# Reshaping a minibinder for a Burkholderia DUF1840 protein

The target was a DUF1840 domain-containing protein from Burkholderia. Its binding site combined strands, neighbouring loops and a helical surface, with hydrophobic patches set among charged side chains.

Target sequence: MPLRRPGFARPDAGLPASPNRAAQAQQDEKGIVMITFKSKAAQDLDVLKDFAVYVLGLVGKQLGERGVITHDELDHAIAKLEGAVAQAKQERAEHAGHFHEDDVDHAHHEVPPSLAQRVAPFLTMLREAKAGEADVHWGF

Starting 90-residue minibinder: SFDFSKLSDEEAYDLFVYLFNGGDRYFESDEELYDFLKENGFPYRELFYFMNGEPVDFYFDENGEYIEIELSEEARDFFKRAYRVSKRRQ

Modelled complex:
Amino acid sequence: MPLRRPGFARPDAGLPASPNRAAQAQQDEKGIVMITFKSKAAQDLDVLKDFAVYVLGLVGKQLGERGVITHDELDHAIAKLEGAVAQAKQERAEHAGHFHEDDVDHAHHEVPPSLAQRVAPFLTMLREAKAGEADVHWGF
Amino acid sequence: SFDFSKLSDEEAYDLFVYLFNGGDRYFESDEELYDFLKENGFPYRELFYFMNGEPVDFYFDENGEYIEIELSEEARDFFKRAYRVSKRRQ
């Protein structure tokens, strides 16, 4: 599914500062929320909130106001992420050769990033935290 | 390519917000959005992470191989400016 509705204008070399864009920007008054994951054994990792909810769900956690993946939980969390990546890879391979005649279009399309690509920084953080026997936490 | 040096920090943040929240108000299709990102040296929007305030510029492919995302110094500066405004407002 597309991540957005069709737009009306392209950005130009200057600011995307048409009056219509400025008015619509005021409707997004909350801006972007990023969740910062922290660990003594890894660099801070900032993740867009919606994706933070998603990756935490994969490891059986809820975002909440604050939370933790304890160092004792990291093996299980890593295994869950690796399993999700493997499952997504299998599903991509199974669908790679399927085409419908009505899927023809007129434009070049970028292939969306795989789940492996999307989770790589978070998975790296969990692996570093595991190696350093440290928790991963957010919201504190 | 787009000249990010003409943006103030607040304008860089506003553009960053549009790219993540409301790109549909500026593009006719996802293809146009992805073309804009590619033309300006941005990663896919689903790969926007920051590590210690720096945009993450790598991923591991499906085979576990390290792949570097090439970001120009201008794109890095844009992301860092937008990040600082984001953290200030949070």

All structures and binding changes described here were computed, and none was checked by experiment. Each variant was built from, and compared with, the best design so far, called the parent sequence. Replacements were always in the binder, and residues belong to the binder unless marked as the target's.

## Tyr26 to Glu and Glu62 to Ile

With these two loop replacements, predicted affinity decreased sharply, and the binder could not be placed reliably. Tyr26 had only grazed the target, whereas Glu62 had formed a salt bridge with target Arg92 and a backbone hydrogen bond to target Lys89. Isoleucine cannot pair with a charge, which may explain part of the loss.

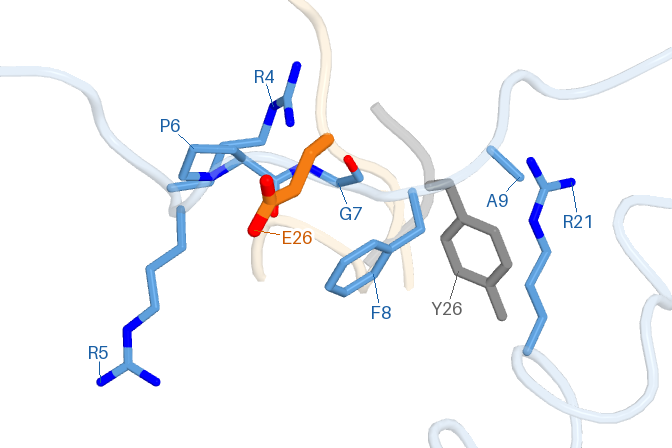
Tyr26 to Glu, overlaid on the parent pose near target Arg4, Phe8 and Arg21, with the old side chain gray, the new one orange and target residues blue. Dashes in these pictures mark polar contacts in a single prediction; the text follows the consensus of the predictions, so the two can differ.

## Asp30 to Leu, Phe36 to Tyr and Tyr59 to Gln

This variant came out far behind in the prediction, with no dependable pose. In helix 2, Asp30 had brushed target Arg4 and Phe36 had rested on target Pro11. Tyr59, in strand 1, had packed against and hydrogen-bonded to target Gln117. Glutamine can still hydrogen-bond, but may have been a poor substitute for the ring.

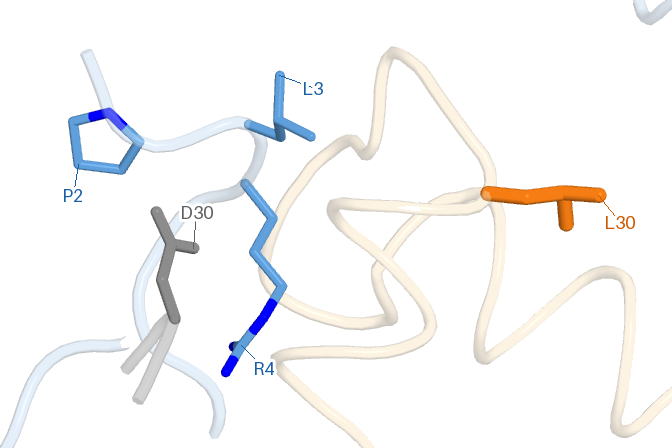
Asp30 to Leu, overlaid on the parent pose beside target Pro2, Leu3 and Arg4.

## Gly23 to Trp, Phe36 to Met and Val56 to His

Computed binding went down steeply, leaving the pose uncertain. Loop residues Gly23 and Val56 had made only glancing contacts, while Phe36 had covered target Pro11. Bulky tryptophan may have strained a loop shaped by glycine, but the contacts do not identify a cause.

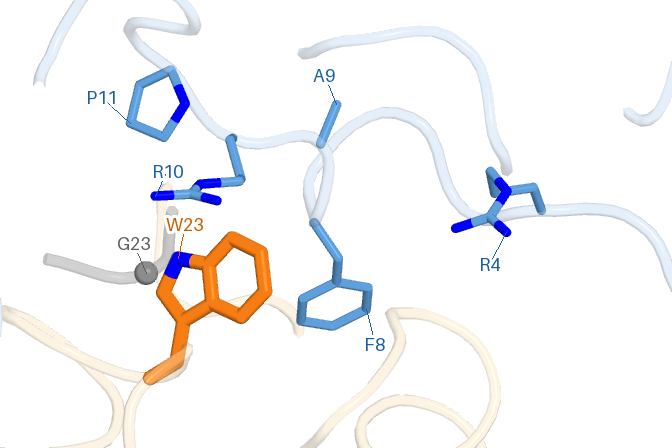
Gly23 to Trp near target Arg4, Phe8 and Pro11.

## Asp24 to Lys, Met51 to Glu and Lys87 to Arg

These replacements were predicted to be damaging, and no convincing complex emerged. Loop residues Asp24 and Met51 had lain against target Arg4 and Gln43, respectively. Lys87, in helix 3, had hydrogen-bonded to target Thr36 and paired with target Asp46. Arginine kept that charge but changed its geometry, while Lys24 may have repelled target Arg4.

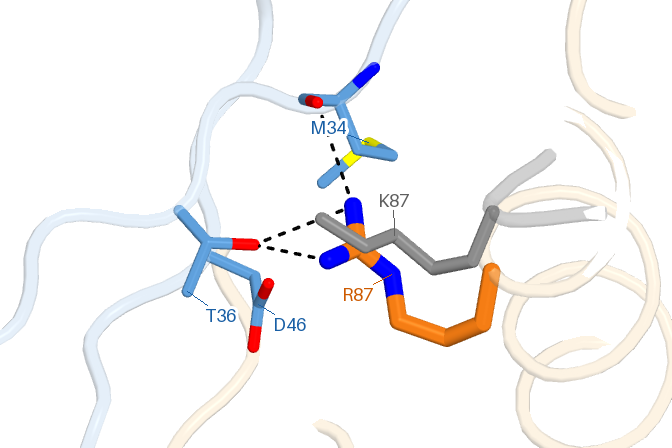
Lys87 to Arg beside target Met34, Thr36 and Asp46.

## Phe58 to Trp and Phe60 to Tyr

The modelled interface improved greatly, and both strand 1 replacements entered the parent sequence. Phe58 had lacked a steady contact, but Trp58 lay against target Pro121 and Thr124, plausibly because its larger ring reached the helix. Tyr60 only skimmed target Ala120, where phenylalanine had packed.

The binder also shifted, gaining a hydrogen bond from Asn63 to target Lys89 and losing a backbone bond between Asn52 and target Asp44. Tryptophan's new packing is an attractive explanation, although neither replacement was tested alone.

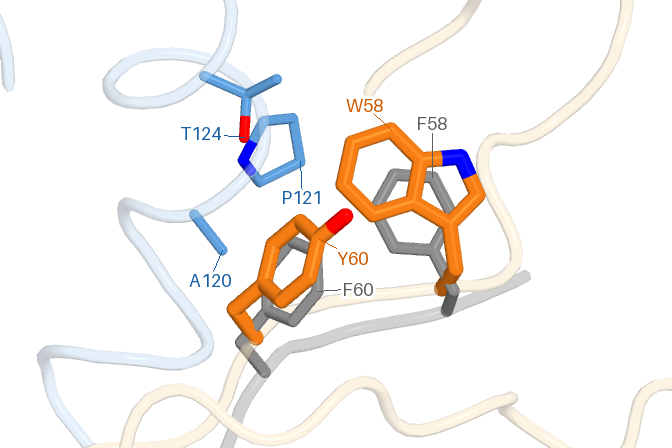
Phe58 to Trp and Phe60 to Tyr beside target Ala120, Pro121 and Thr124.

## Ser29 to Lys, Glu46 to Asp and Glu62 to Lys

Predicted affinity decreased with this trio of loop replacements. Position 29 had little contact to lose, and Asp46 gained a salt bridge with target Arg118. However, Lys62 gave up the bridge to target Arg92, and both it and Asn63 lost hold of target Lys89. That basic patch probably suits an acidic partner better.

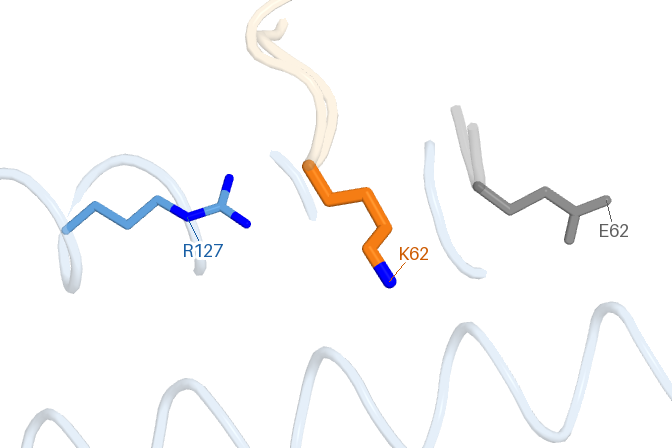
Glu62 to Lys near target Arg127, with the old binder overlaid on the new pose.

## Tyr18 to Phe, Glu68 to Lys and Glu73 to Pro

This variant came out ahead in the prediction, and all three replacements were carried forward. Tyr18, in helix 1, had lightly touched target Asp28. Phe18 made no steady contact, and positions 68 in strand 2 and 73 in helix 3 made none before or after. The pose shifted, but direct contacts do not explain the gain.

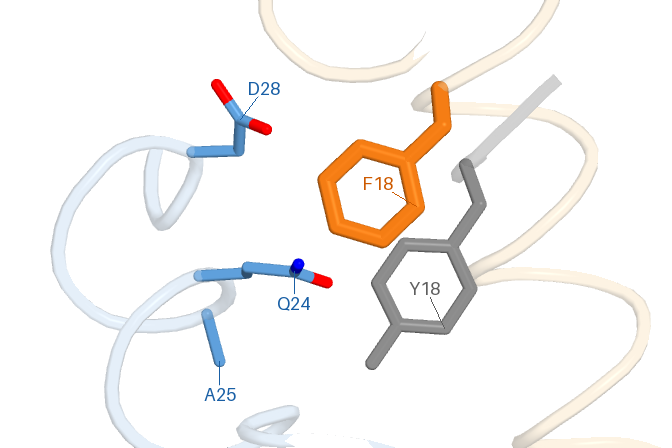
Tyr18 to Phe near target Gln24, Ala25 and Asp28.

## Phe36 to Asp and Asn63 to Tyr

Computed binding went down. Position 36 now had no steady contact with either side chain. At loop position 63, tyrosine traded a hydrogen bond to target Lys89 for packing, and Tyr49 stopped packing against target Arg118. A small polar partner may suit that lysine better than a ring.

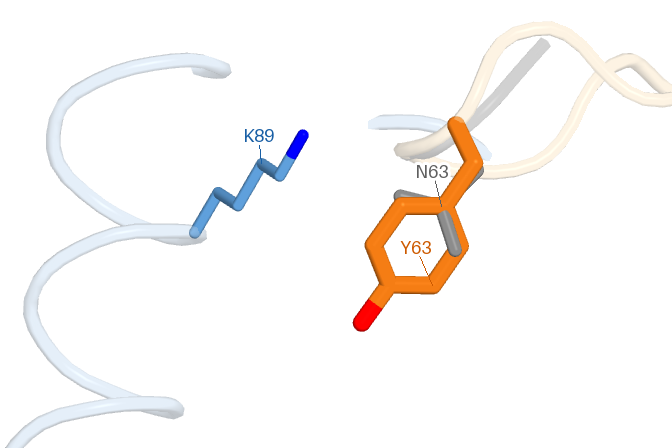
Asn63 to Tyr beside target Lys89.

## Leu15 to Phe, Val17 to Trp and Tyr49 to Phe

The modelled interface deteriorated severely. In helix 1, position 15 stayed out of contact, while Trp17 met target Val33 in place of target Gly31 and Ile32. Tyr13, Phe16 and Phe20 also lost target Ile32, suggesting that the added bulk displaced the helix.

In the central loop, Phe49 kept target Leu45, Val47 and Pro121 but lost target Phe51 and Arg118. Without a hydroxyl, it could not reproduce tyrosine's hydrogen bond to that arginine's backbone.

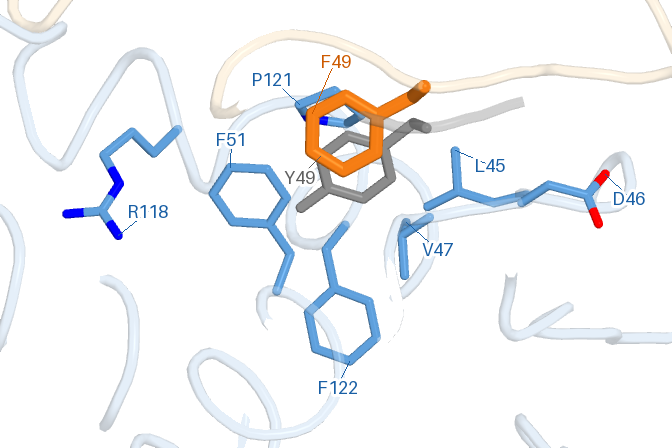
Tyr49 to Phe among target Leu45, Val47, Phe51, Arg118 and Pro121.

## Asn52 to Asp, Tyr59 to Phe and Tyr83 to Ile

The combination came out behind in the prediction. Loop residue Asp52 kept the hydrogen bond to target Gln43 but sat near target Asp44, where like charges probably repelled. Phe59 moved from target Gln117 to target Ala120 and Pro121. In helix 3, Ile83 retained target Met34 but lost tyrosine's packing and hydrogen bond with target Asp46.

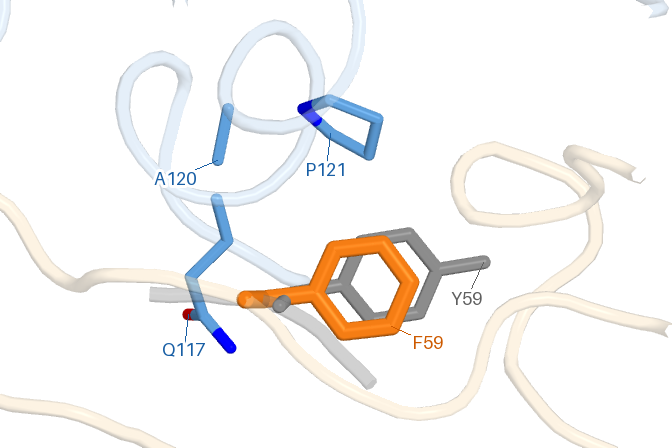
Tyr59 to Phe near target Gln117, Ala120 and Pro121.

## Arg25 to Glu, Tyr26 to His and Tyr83 to Asp

Together these were predicted to be highly damaging, with no reliable pose. Tyr26 had merely brushed target Phe8, but its loop neighbour Arg25 had paired with target Asp28, and Tyr83 had hydrogen-bonded to target Asp46. Both new acids may therefore have faced negative charges.

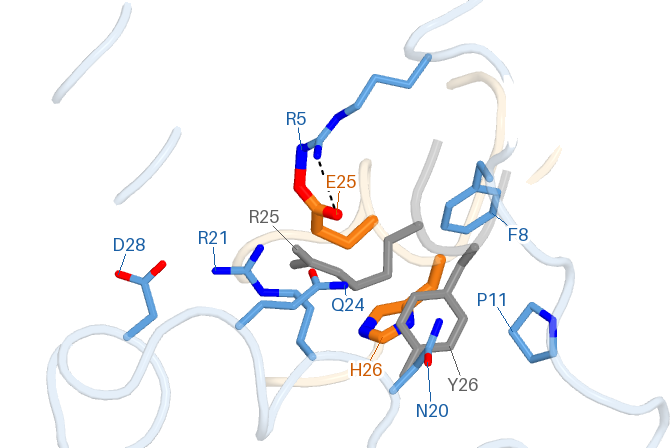
Arg25 to Glu and Tyr26 to His near target Phe8, Gln24 and Asp28.

## Leu15 to Phe, Leu47 to Ala and Trp58 to Gly

Predicted affinity decreased greatly. Position 15 again made no steady contact. Leu47, in the central loop, had nestled against target Pro113, Gln117 and Arg118, whereas alanine reached only the arginine. Gly58 lost the packing against target Pro121 and Thr124. Stripping hydrophobic surface from two sites probably contributed.

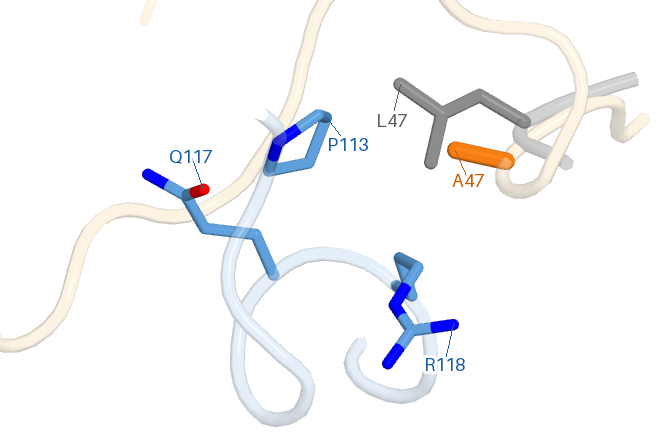
Leu47 to Ala beside target Pro113, Gln117 and Arg118.

## Asp35 to Lys, Trp58 to Ile and Gln90 to Met

Computed binding went far down, and the binder's placement became uncertain. Asp35, in helix 2, had no steady partner. Terminal Gln90 had touched target Val33 and Met34 and hydrogen-bonded to the latter's backbone. Methionine lacks that polar amide, and isoleucine may have been too short to cover target Pro121 and Thr124.

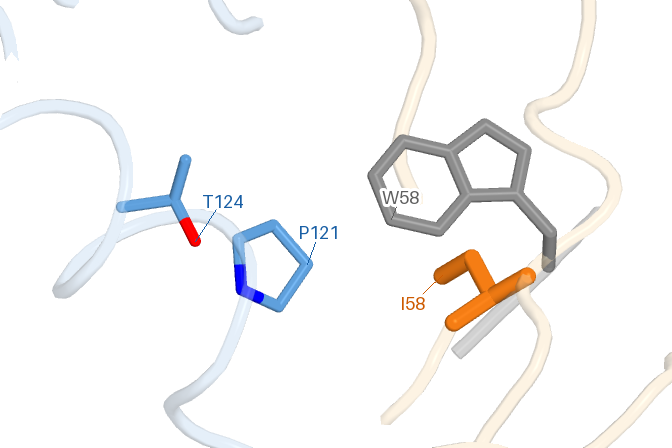
Trp58 to Ile near target Pro121 and Thr124.

## Phe20 to Leu and Tyr44 to Glu

This pair finished far behind in the prediction, without a trustworthy pose. Phe20, in helix 1, had spanned target Ile32 and Leu48. Loop residue Tyr44 had lain on target Pro112 and Pro113 while hydrogen-bonding to the backbone of target Val111. Aromatic rings pack well against such surfaces, so either loss could have mattered.

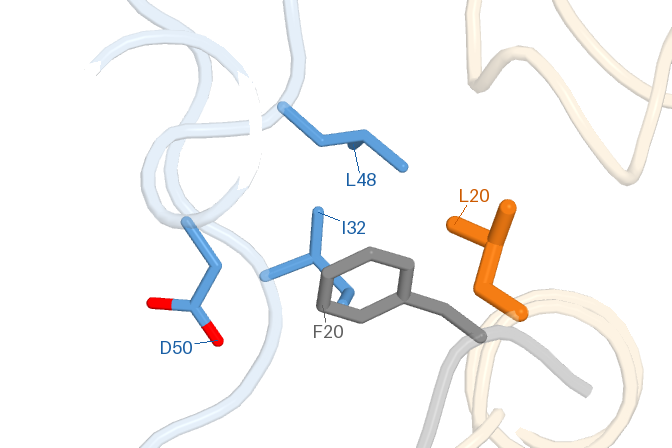
Phe20 to Leu, overlaid on the parent pose near target Ile32, Leu48 and Asp50.

## Tyr60 to Phe and Gln90 to Arg

Here the modelled interface deteriorated markedly. In the current parent sequence Tyr60 packed against target Ala120, which Phe60 only grazed. Arg90 lost the hydrogen bond to the backbone of target Met34, and nearby Ser86 and Lys87 lost theirs to target Ile32 and Thr36. Loosening this end of the binder may have outweighed new aromatic contacts made by Phe48 and Tyr49.

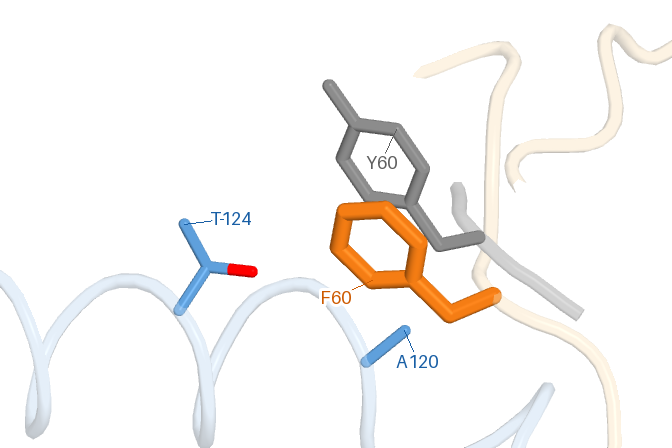
Tyr60 to Phe beside target Ala120 and Thr124.

## Leu47 to Ala and Asn63 to Leu

A large decrease in predicted affinity followed. Ala47 kept none of leucine's contacts with target Pro113, Gln117 and Arg118, and the Leu63 side chain could not hydrogen-bond to target Lys89. Both losses echoed earlier variants, though their separate costs remained unknown.

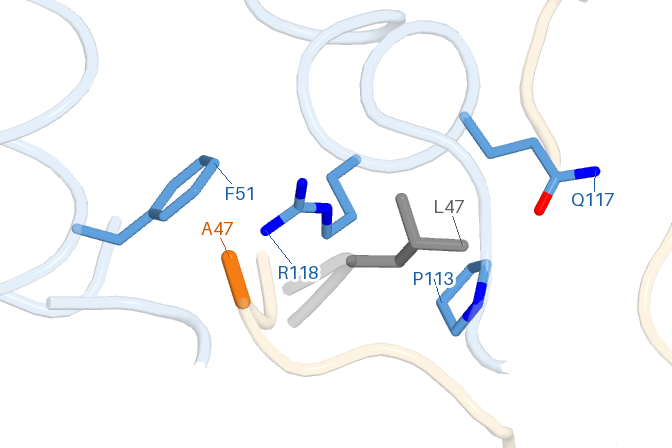
Leu47 to Ala near target Phe51, Pro113, Gln117 and Arg118.

## Arg25 to Asn and Phe50 to Tyr

These loop replacements were predicted to be damaging. Tyr50 preserved the packing against target Met34 and the backbone pairing with target Asp46. Short, neutral Asn25 lost both target Gln24 and the salt bridge to target Asp28. That seems the likelier cause, although contacts also changed elsewhere.

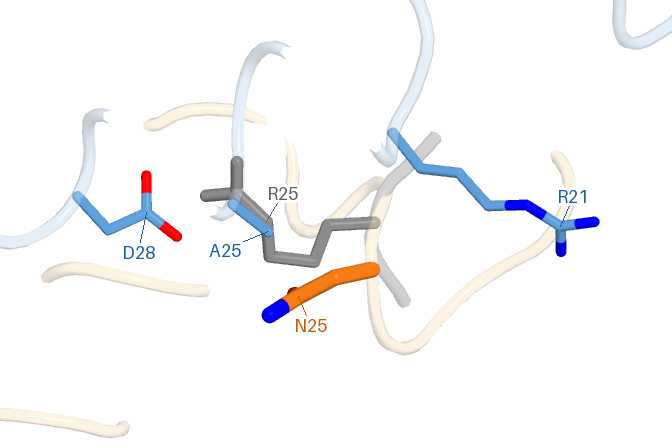
Arg25 to Asn near target Arg21, Ala25 and Asp28, with the old binder overlaid on the new pose.

## Asn21 to Glu, Glu28 to Lys and Met51 to Glu

Computed binding dropped heavily. Glu21, in helix 1, came into faint contact with target Asp50, while loop position 28 remained unengaged. Met51 had packed against target Leu45, but glutamate lay against target Gln43 instead, perhaps because a charge is a poor partner for leucine. Phe20, Phe48 and Tyr49 also lost some packing.

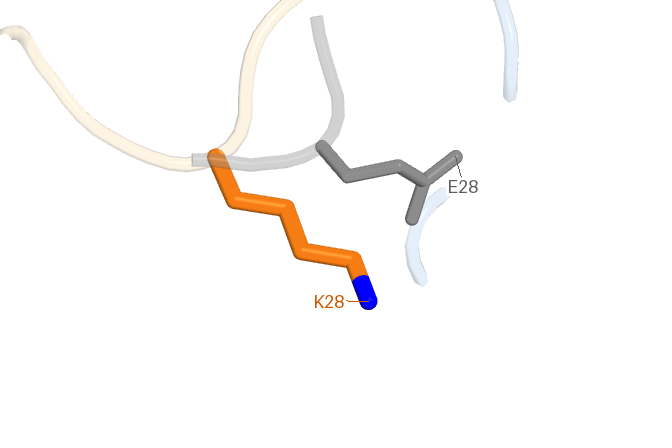
Glu28 to Lys, with no target residue close enough to draw.

## Met51 to Glu and Tyr83 to Val

The variant came out far behind in the prediction. Glu51 again left target Leu45 for target Gln43. Val83 retained target Met34 but lost target Asp46, consistent with a need for tyrosine's reach and hydroxyl. The shifted binder also lost the links from Glu62 to target Arg92 and from Lys87 to target Thr36.

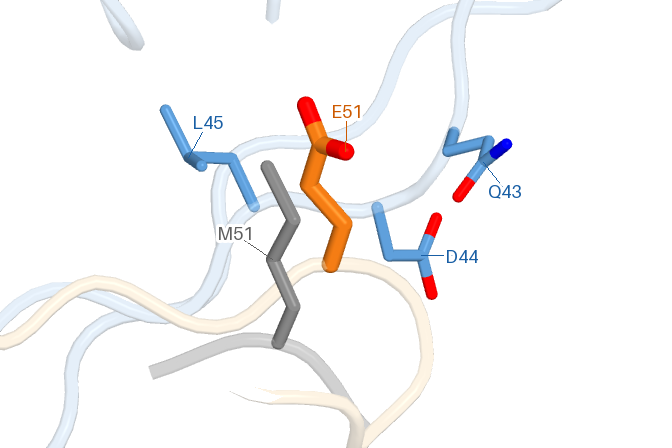
Met51 to Glu beside target Gln43, Asp44 and Leu45.

## The resulting design

Best sequence overall: SFDFSKLSDEEAYDLFVFLFNGGDRYFESDEELYDFLKENGFPYRELFYFMNGEPVDWYYDENGEYIKIELSPEARDFFKRAYRVSKRRQ

It combined Phe58 to Trp and Phe60 to Tyr with Tyr18 to Phe, Glu68 to Lys and Glu73 to Pro. It came out far ahead of the starting design in the prediction, with a confidently modelled interface.

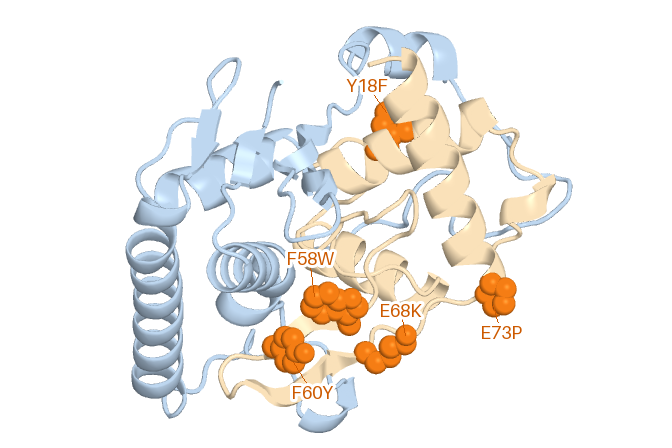
The final complex, with the target pale blue, the binder pale orange and side chains that differ from the start as orange spheres.

## What this target wants from a binder

Because replacements always came in groups, these preferences are inferences. The predictions favored a largely hydrophobic central loop: Tyr44 and Leu47 around target Pro113, Met51 on target Leu45, and Phe50 pairing its backbone with target Asp46. Tyr49 joined the target's strand and helix, offering both a ring and a hydroxyl. On the flanks, the models favored compact Val17 and aromatic Phe16 and Phe20 at target Ile32, and large Trp58 with Tyr60 along the target helix containing Pro121.

Around this core, they favored complementary charges: Arg25, Lys38, Glu62 and Lys87 opposite target Asp28, Glu110, Arg92 and Asp46, respectively. Asn63, Tyr83 and Gln90 supplied hydrogen bonds. The predictions argued against shrinking the hydrophobic anchors, adding bulk at position 17, removing these polar partners, or placing acids at positions 25, 51, 52 and 83.